# Fitting a minibinder to a strand edge and its neighboring helix

A strand edge offers backbone hydrogen bonds to a partner, but that partner must also fit its side chains among the greasy and charged groups nearby. That was the problem posed to an 87-residue minibinder by a putative pterin-4-alpha-carbinolamine dehydratase from Actinomycetota.

Target sequence: MARLTDDEVATRLEGSEWRQEGEAIERDLRFPDFALAIAFVDRVAEVAEAANHHPDILVHGWNKVRLTLSTHSEGGLTEADFALARRLDELAA

Starting binder: MKLEELFDKLRGLGAYKKDEDHYAFEIEIEDENGDYSVIRIEAPKSTPVEDMINALRRLYNIFSKSKDPEARKMAEKLKKLVDELES

Here is the predicted structure of the unmutated complex.
């Protein structure tokens, strides 16, 4: 899958919960407690495995999760990153 | 058991002390294309040990379903450790 241009990335980020950080996009989420943050990570991992594309997942501050998407083999963002971001937004809703 | 003792037992599986107030567990998952991702859990030293043990159970379930054979090996090791702590 080919790396997206800067304009293509900007278009996909309009109105999005995700923000660009370098060659990746990130979303920050907060949960009522550690157990619920970890339960969310469990669901993210399940969706990612099914998609065969995985975010970086950071659990921090007890109840916070940062998801980071990038396509390392392409050195930037691809449609796979945004497709997975859309699925992860549905989990977060 | 104390959270510090749990993390000492996990050192061979990706655990480390992050700073004075936090421990961390980290594992890398690689896909068929050579792309990789990192799951990292930072736990304050005040985290109840039971909460961390429950998190580890969720993590080995994740790793056991991975297409990465090294992640599945990690899941087996993690499960054995957690089972020993519960006995």
């Amino acid at each position: 899958m080919a790396r997206l241009t800067d304009d293509e990335v900007a278009t996909r980020l309009e109105g999005s919960e995700w923000r660009q950080e370098g060659e990746a996009i990130e979303r920050d989420l907060r949960f009522p407690d550690f157990a619920l943050a970890i339960a969310f990570v469990d669901r993210v991992a399940e969706v990612a495995e099914a998609a065969n594309h995985h975010p970086d997942i950071l659990v921090h501050g007890w109840n916070k999760v940062r998801l980071t998407l990038s396509t390392h083999s392409e050195g930037g963002l691809t449609e796979a990153d945004f497709a997975l971001a859309r699925r992860l937004d549905e989990l977060a809703a | 058991m104390k959270l510090e003792e749990l993390f000492d037992k996990l050192r061979g599986l990706g655990a480390y002390k992050k700073d004075e107030d936090h421990y961390a567990f980290e594992i890398e998952i690689e896909d068929e294309n050579g792309d990789y991702s990192v799951i990292r859990i930072e736990a304050p030293k005040s985290t109840p040990v039971e909460d961390m043990i429950n998190a580890l159970r969720r993590l080995y379930n994740i790793f056991s379903k991975s297409k990465d054979p090294e992640a599945r090996k990690m899941a087996e090791k993690l499960k054995k450790l957690v089972d020993e702590l519960e006995s």

All structures and binding outcomes here were computational estimates, and none was measured.

The binder's third strand ran alongside target D56 to H60, with binder D35 reaching target H72 and S73. Its second helix lay against the target helix carrying F34, I38 and D42. Each mutant was built on and compared with the template, meaning the best design so far. Below, residues belong to the binder unless marked as the target's.

## The pairing strand

For the S37L mutant, predicted binding deteriorated sharply. Leucine touched target H54 as serine had, but the hydrogen bond from D35 to the target S73 side chain disappeared, as did that between the V38 backbone and target D56. The larger residue may have displaced its neighbors on the strand.

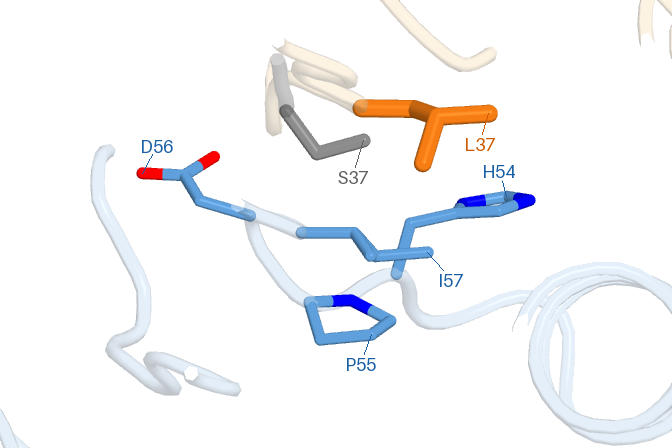
Close-up of S37L with the old side chain in gray, the new one in orange, and target H54, P55, D56 and I57 in blue. Each close-up shows one of several predicted models, with close polar atoms joined by dashes; the text goes by what most predictions agree on, which may be fewer bonds.

When it came to Y36S, modelled binding stayed about where it was. Tyrosine had rested against target H72 and hydrogen-bonded to it through the binder backbone, whereas serine only grazed target D56 and H72. The ring apparently contributed little, though the template kept it.

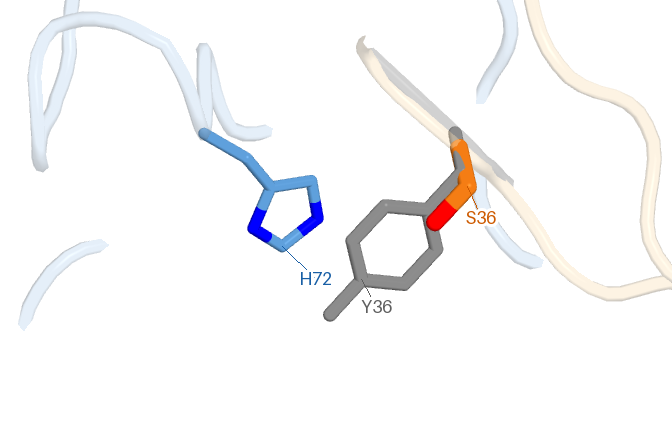
Y36S beside target H72.

The D35L+E42I mutant looked like a worse binder than the template in the predictions. Isoleucine preserved the backbone pairing with target V59 and the contacts with target L58 and H60. Leucine still touched target H72 and S73 but could not make aspartate's hydrogen bonds. That made D35L the likelier cause, although neither swap was tested alone.

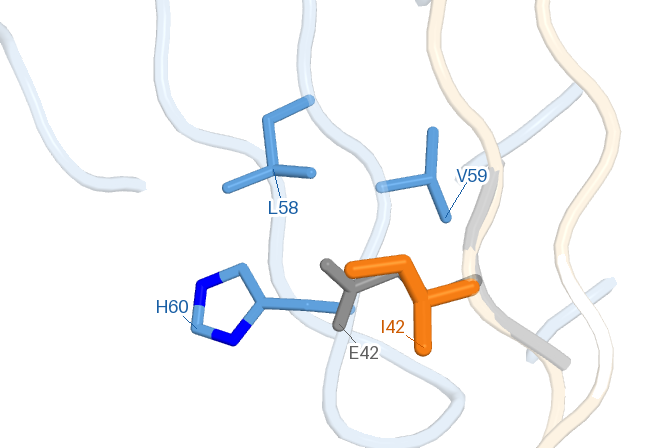
E42I with target L58, V59 and H60.

Relative to the template, I39Q was predicted to strongly disfavor complex formation. Glutamine stayed against target I57 and even added a hydrogen bond to the backbone of target P55, while T47 replaced D51 against target F34. Burying a polar amide where a hydrocarbon had been probably cost more than the new bond returned.

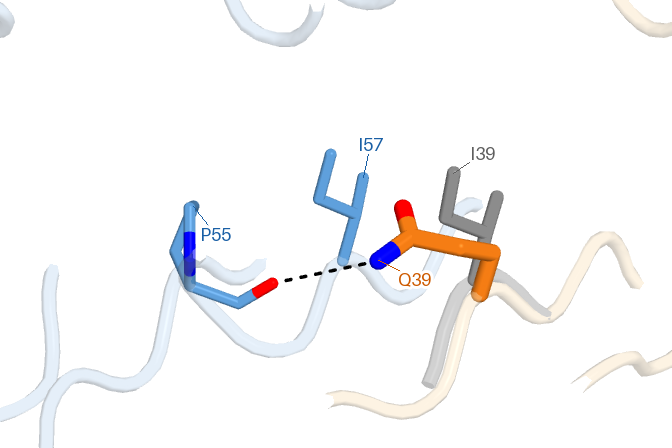
I39Q next to target P55 and I57.

For S37V, computed binding fell steeply. Valine maintained contact with target H54, but D35 again lost its bond to the target S73 side chain, and K67 lost its salt bridge to target E49. Together with S37L, this suggested that branched aliphatic groups suited this polar spot poorly.

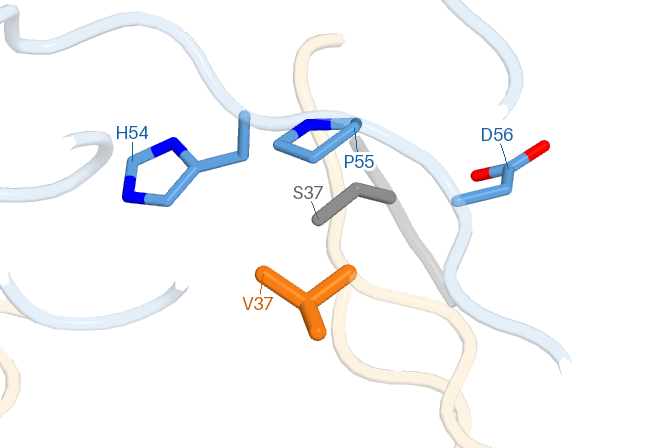
S37V with target H54, P55 and D56.

With D35K, predicted binding got worse. Lysine leaned on target H72 but gave up the hydrogen bonds to target H72 and S73, and a new bond between E32 and target N52 did not compensate. This part of the target seemed to call for a hydrogen-bond acceptor, which lysine's side chain lacks.

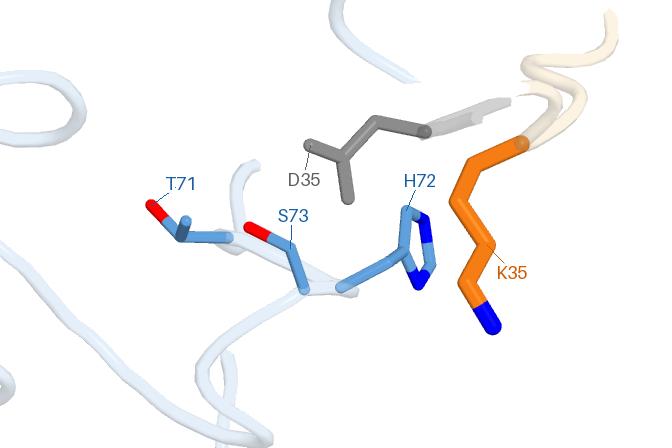
D35K near target T71, H72 and S73.

## Around target F34 and S73

The A43V+D51A mutant looked like a better binder in the model and became the template. A43 had made no steady target contact, whereas valine reached target F34. Position 51 touched that ring both before and after, but now without a charge. A greasier setting for the phenylalanine plausibly helped, though the credit could not be divided between the swaps.

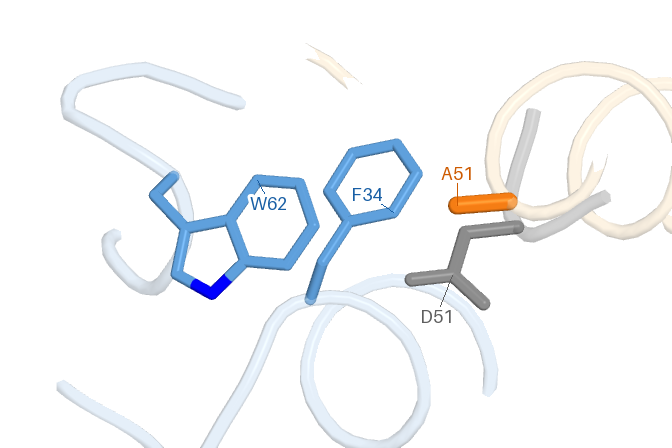
D51A with target F34 and W62.

Against this new template, A51I+A55M seemed to disfavor the modelled complex. Both alanines had touched target F34, and neither replacement did. Isoleucine made no lasting contact, methionine kept only target I38, and P48 lost a contact it had with target W62. One or both larger side chains probably kept the helix from seating closely.

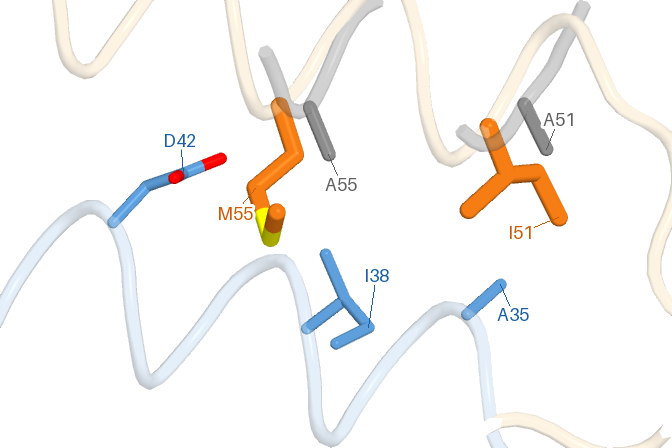
A51I+A55M with target A35, I38 and D42, the old binder overlaid on the new pose.

For D35I+T47F, expected binding deteriorated badly. Phenylalanine kept threonine's contact with target W62 and added target F34, but isoleucine lost the aspartate's hydrogen bonds and merely brushed target H72. S37 also left target H54, and the K67 salt bridge to target E49 broke. The loss fitted earlier results at position 35, though T47F may have shared the blame.

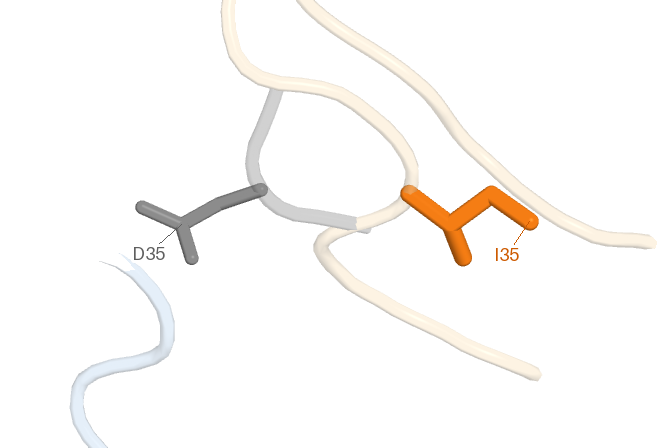
D35I with the old binder overlaid on the new pose and no target residue close enough to draw.

As for D35E, predicted binding held steady, and the template retained aspartate. Glutamate reproduced the hydrogen bonds to the backbone of target H72 and S73 and to the serine side chain, while also touching target T71. The carboxylate appeared to matter more than the length of its tether.

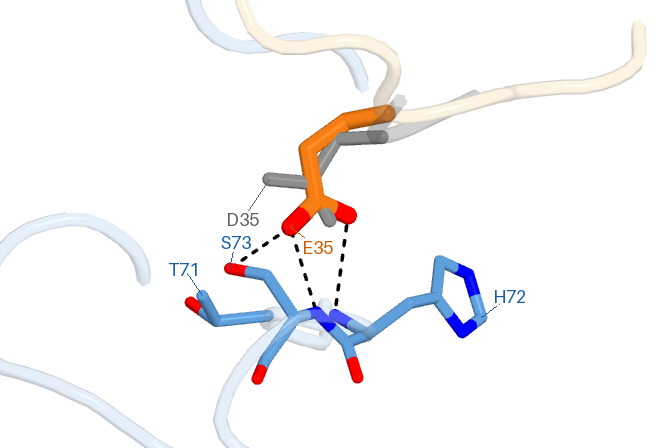
D35E alongside target T71, H72 and S73.

## The helix face and the fold behind it

The I41Y mutant was modelled as a far worse binder than the template. Isoleucine had nestled among target F34, I38 and V59. Tyrosine lost target F34, and elsewhere T47 parted from target W62 and R58 from target A39. A rigid ring with a polar tip probably fitted this hydrophobic patch badly.

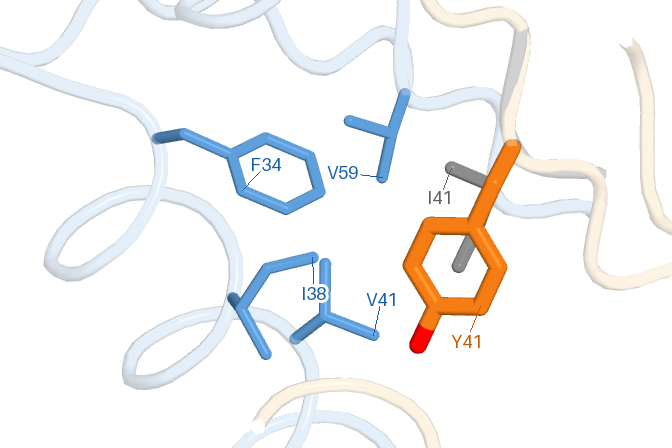
I41Y among target F34, I38, V41 and V59.

Relative to the template, A15G was predicted to favor complex formation, and it was carried forward. Neither alanine nor glycine at this first-strand position made steady contact with the target. R58 gained close contact with its salt-bridge partner, target D42. A subtle adjustment of the fold was possible, but the contacts did not really explain the gain.

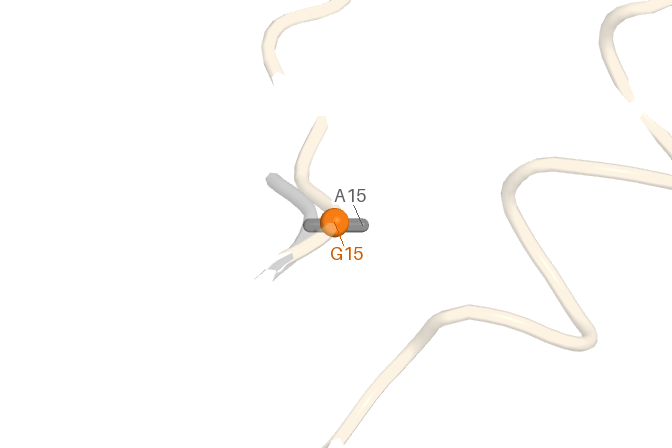
A15G, with no target residue near enough to show.

For R58H+K65G, binding probably persisted unchanged, going by the prediction, and neither swap was kept. Histidine traded arginine's salt bridge with target D42 for a hydrogen bond, holding on to target I38 but not A39. Position 65 only skimmed target E49 either way. The salt bridge thus seemed replaceable, at least in this pairing.

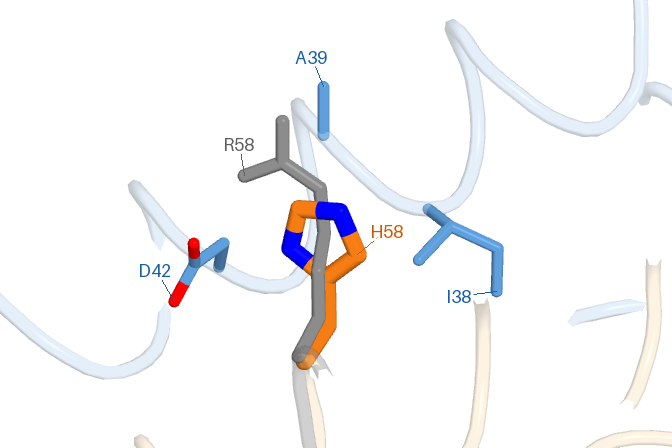
R58H facing target I38, A39 and D42.

## Along the target's strand edge

When it came to R40W, computed binding got worse. Tryptophan retained the backbone pairing with target I57 and V59 and the contact with target L58, and it additionally touched target D56. Removing a positive charge near that aspartate may have hurt, but no lost contact accounted for the result.

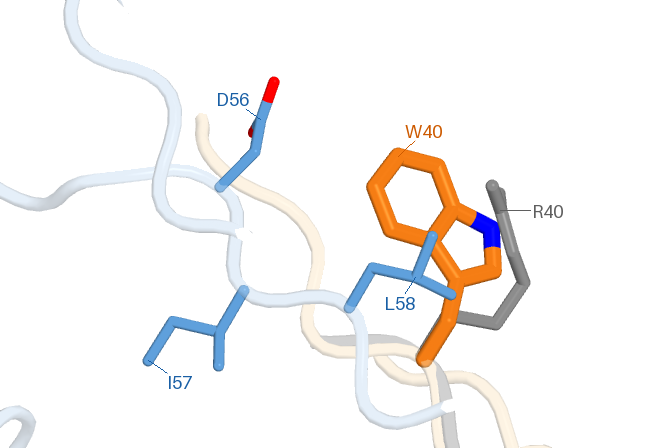
R40W beside target D56, I57 and L58.

The I41F mutant looked like a much weaker binder in the model. Phenylalanine touched target F34, I38 and V59 just as isoleucine had, so the contacts alone gave no explanation. Since both aromatic swaps here fared badly, ring size or shape was a likelier problem than tyrosine's hydroxyl.

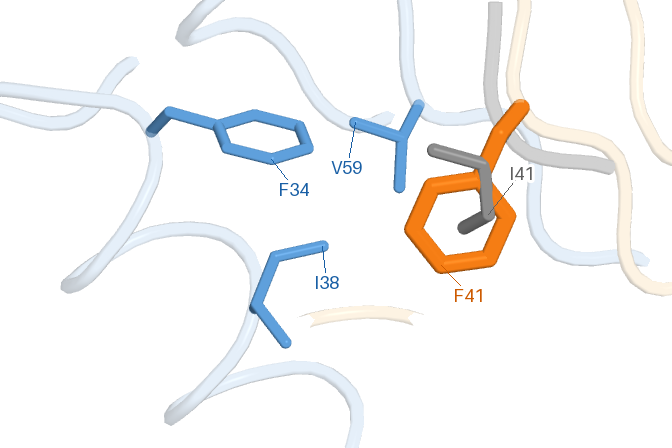
I41F among target F34, I38 and V59.

Retested on the template carrying A15G, D35E seemed to leave predicted complex formation unaffected and was not adopted. Aspartate here bonded only to target S73, while glutamate also bonded to the backbone of target H72 and touched target T71. The extra reach brought no evident benefit.

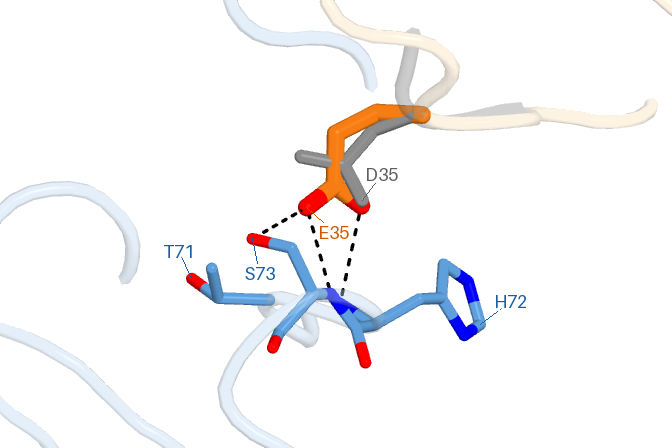
D35E with target T71, H72 and S73.

For V38Y, predicted binding improved, and the swap joined the template. The backbone hydrogen bonds to target D56 and I57 survived, and tyrosine added side-chain contact with target D56. Elsewhere, K67 gained a hydrogen bond to target N52. The ring probably covered more of the target without disturbing the strand pairing.

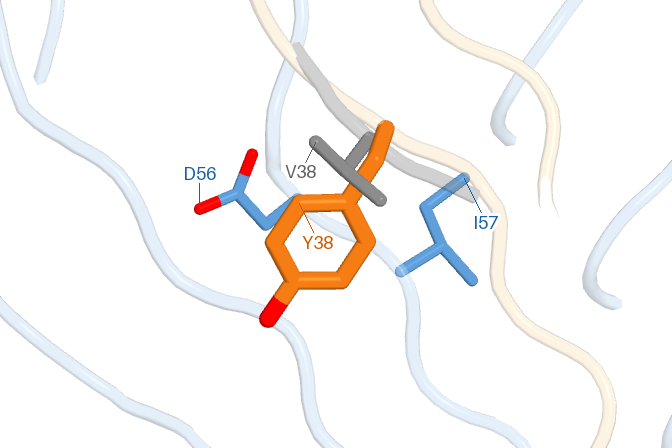
V38Y next to target D56 and I57.

With D35E on the Y38 template, modelled binding again stayed where it was, so aspartate remained. Glutamate kept the bonds to target S73 and added one to the backbone of target H72. The two acids still appeared interchangeable.

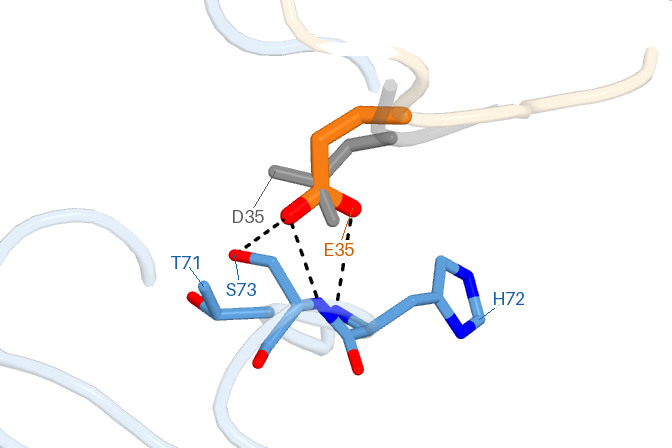
D35E near target T71, H72 and S73.

The Y36T+S37H mutant looked neither better nor worse in predicted binding, and the template stood. Threonine, like tyrosine in this template, made only glancing contact with target D56 and H72. Histidine took serine's place against target H54, while K67 lost its bond to target N52. Tolerance of histidine, at least beside T36, suggested that size alone had not been the trouble with leucine and valine.

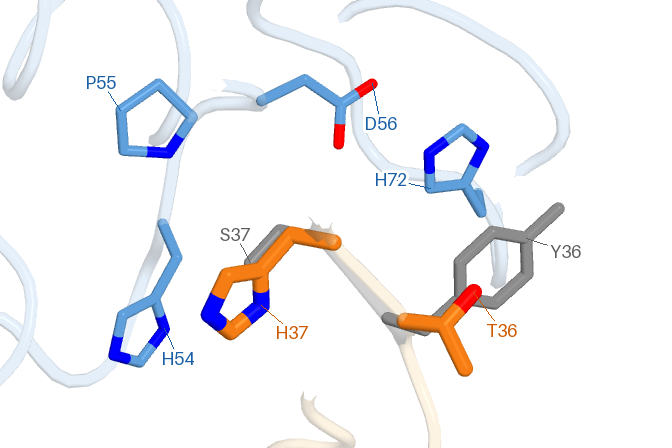
Y36T+S37H with target H54, P55, D56 and H72.

## The whole interface

The best design was A15G+V38Y+A43V+D51A. It was predicted to bind far better than the starting binder, with a confidently modelled interface.

Final binder: MKLEELFDKLRGLGGYKKDEDHYAFEIEIEDENGDYSYIRIEVPKSTPVEAMINALRRLYNIFSKSKDPEARKMAEKLKKLVDELES

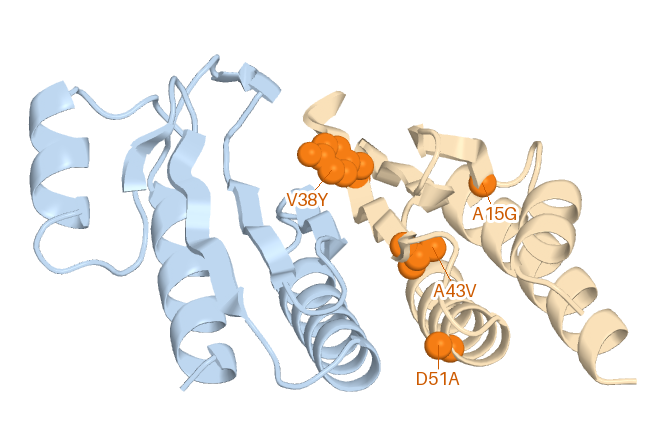
The final complex, with the target in pale blue, the binder in pale orange, and side chains that differ from the start as orange spheres.

The predictions favored a binder strand whose positions 38, 40 and 42 paired through the backbone with target I57 and V59. Between them, isoleucine suited both 39 and 41, while glutamine at 39 and aromatic rings at 41 were strongly disfavored. The value of a ring depended on its position, since tyrosine beat valine at 38 but tryptophan fell short of arginine at 40.

At the polar end, the models preferred a carboxylate at 35 to accept hydrogen bonds around target S73, and every mutant with an aliphatic or positive residue there did worse. Position 37 accommodated serine or histidine but not leucine or valine, whereas 36 tolerated small polar replacements.

Around target F34, the favored arrangement was compact and nonpolar, with valine at 43 and alanines at 51 and 55, and enlarging both alanines together was a change to avoid. Beyond that patch, the best model had a polar partner for target D42 at position 58, I62 against target A45, K67 paired with target E49 and, for unclear reasons, glycine at 15.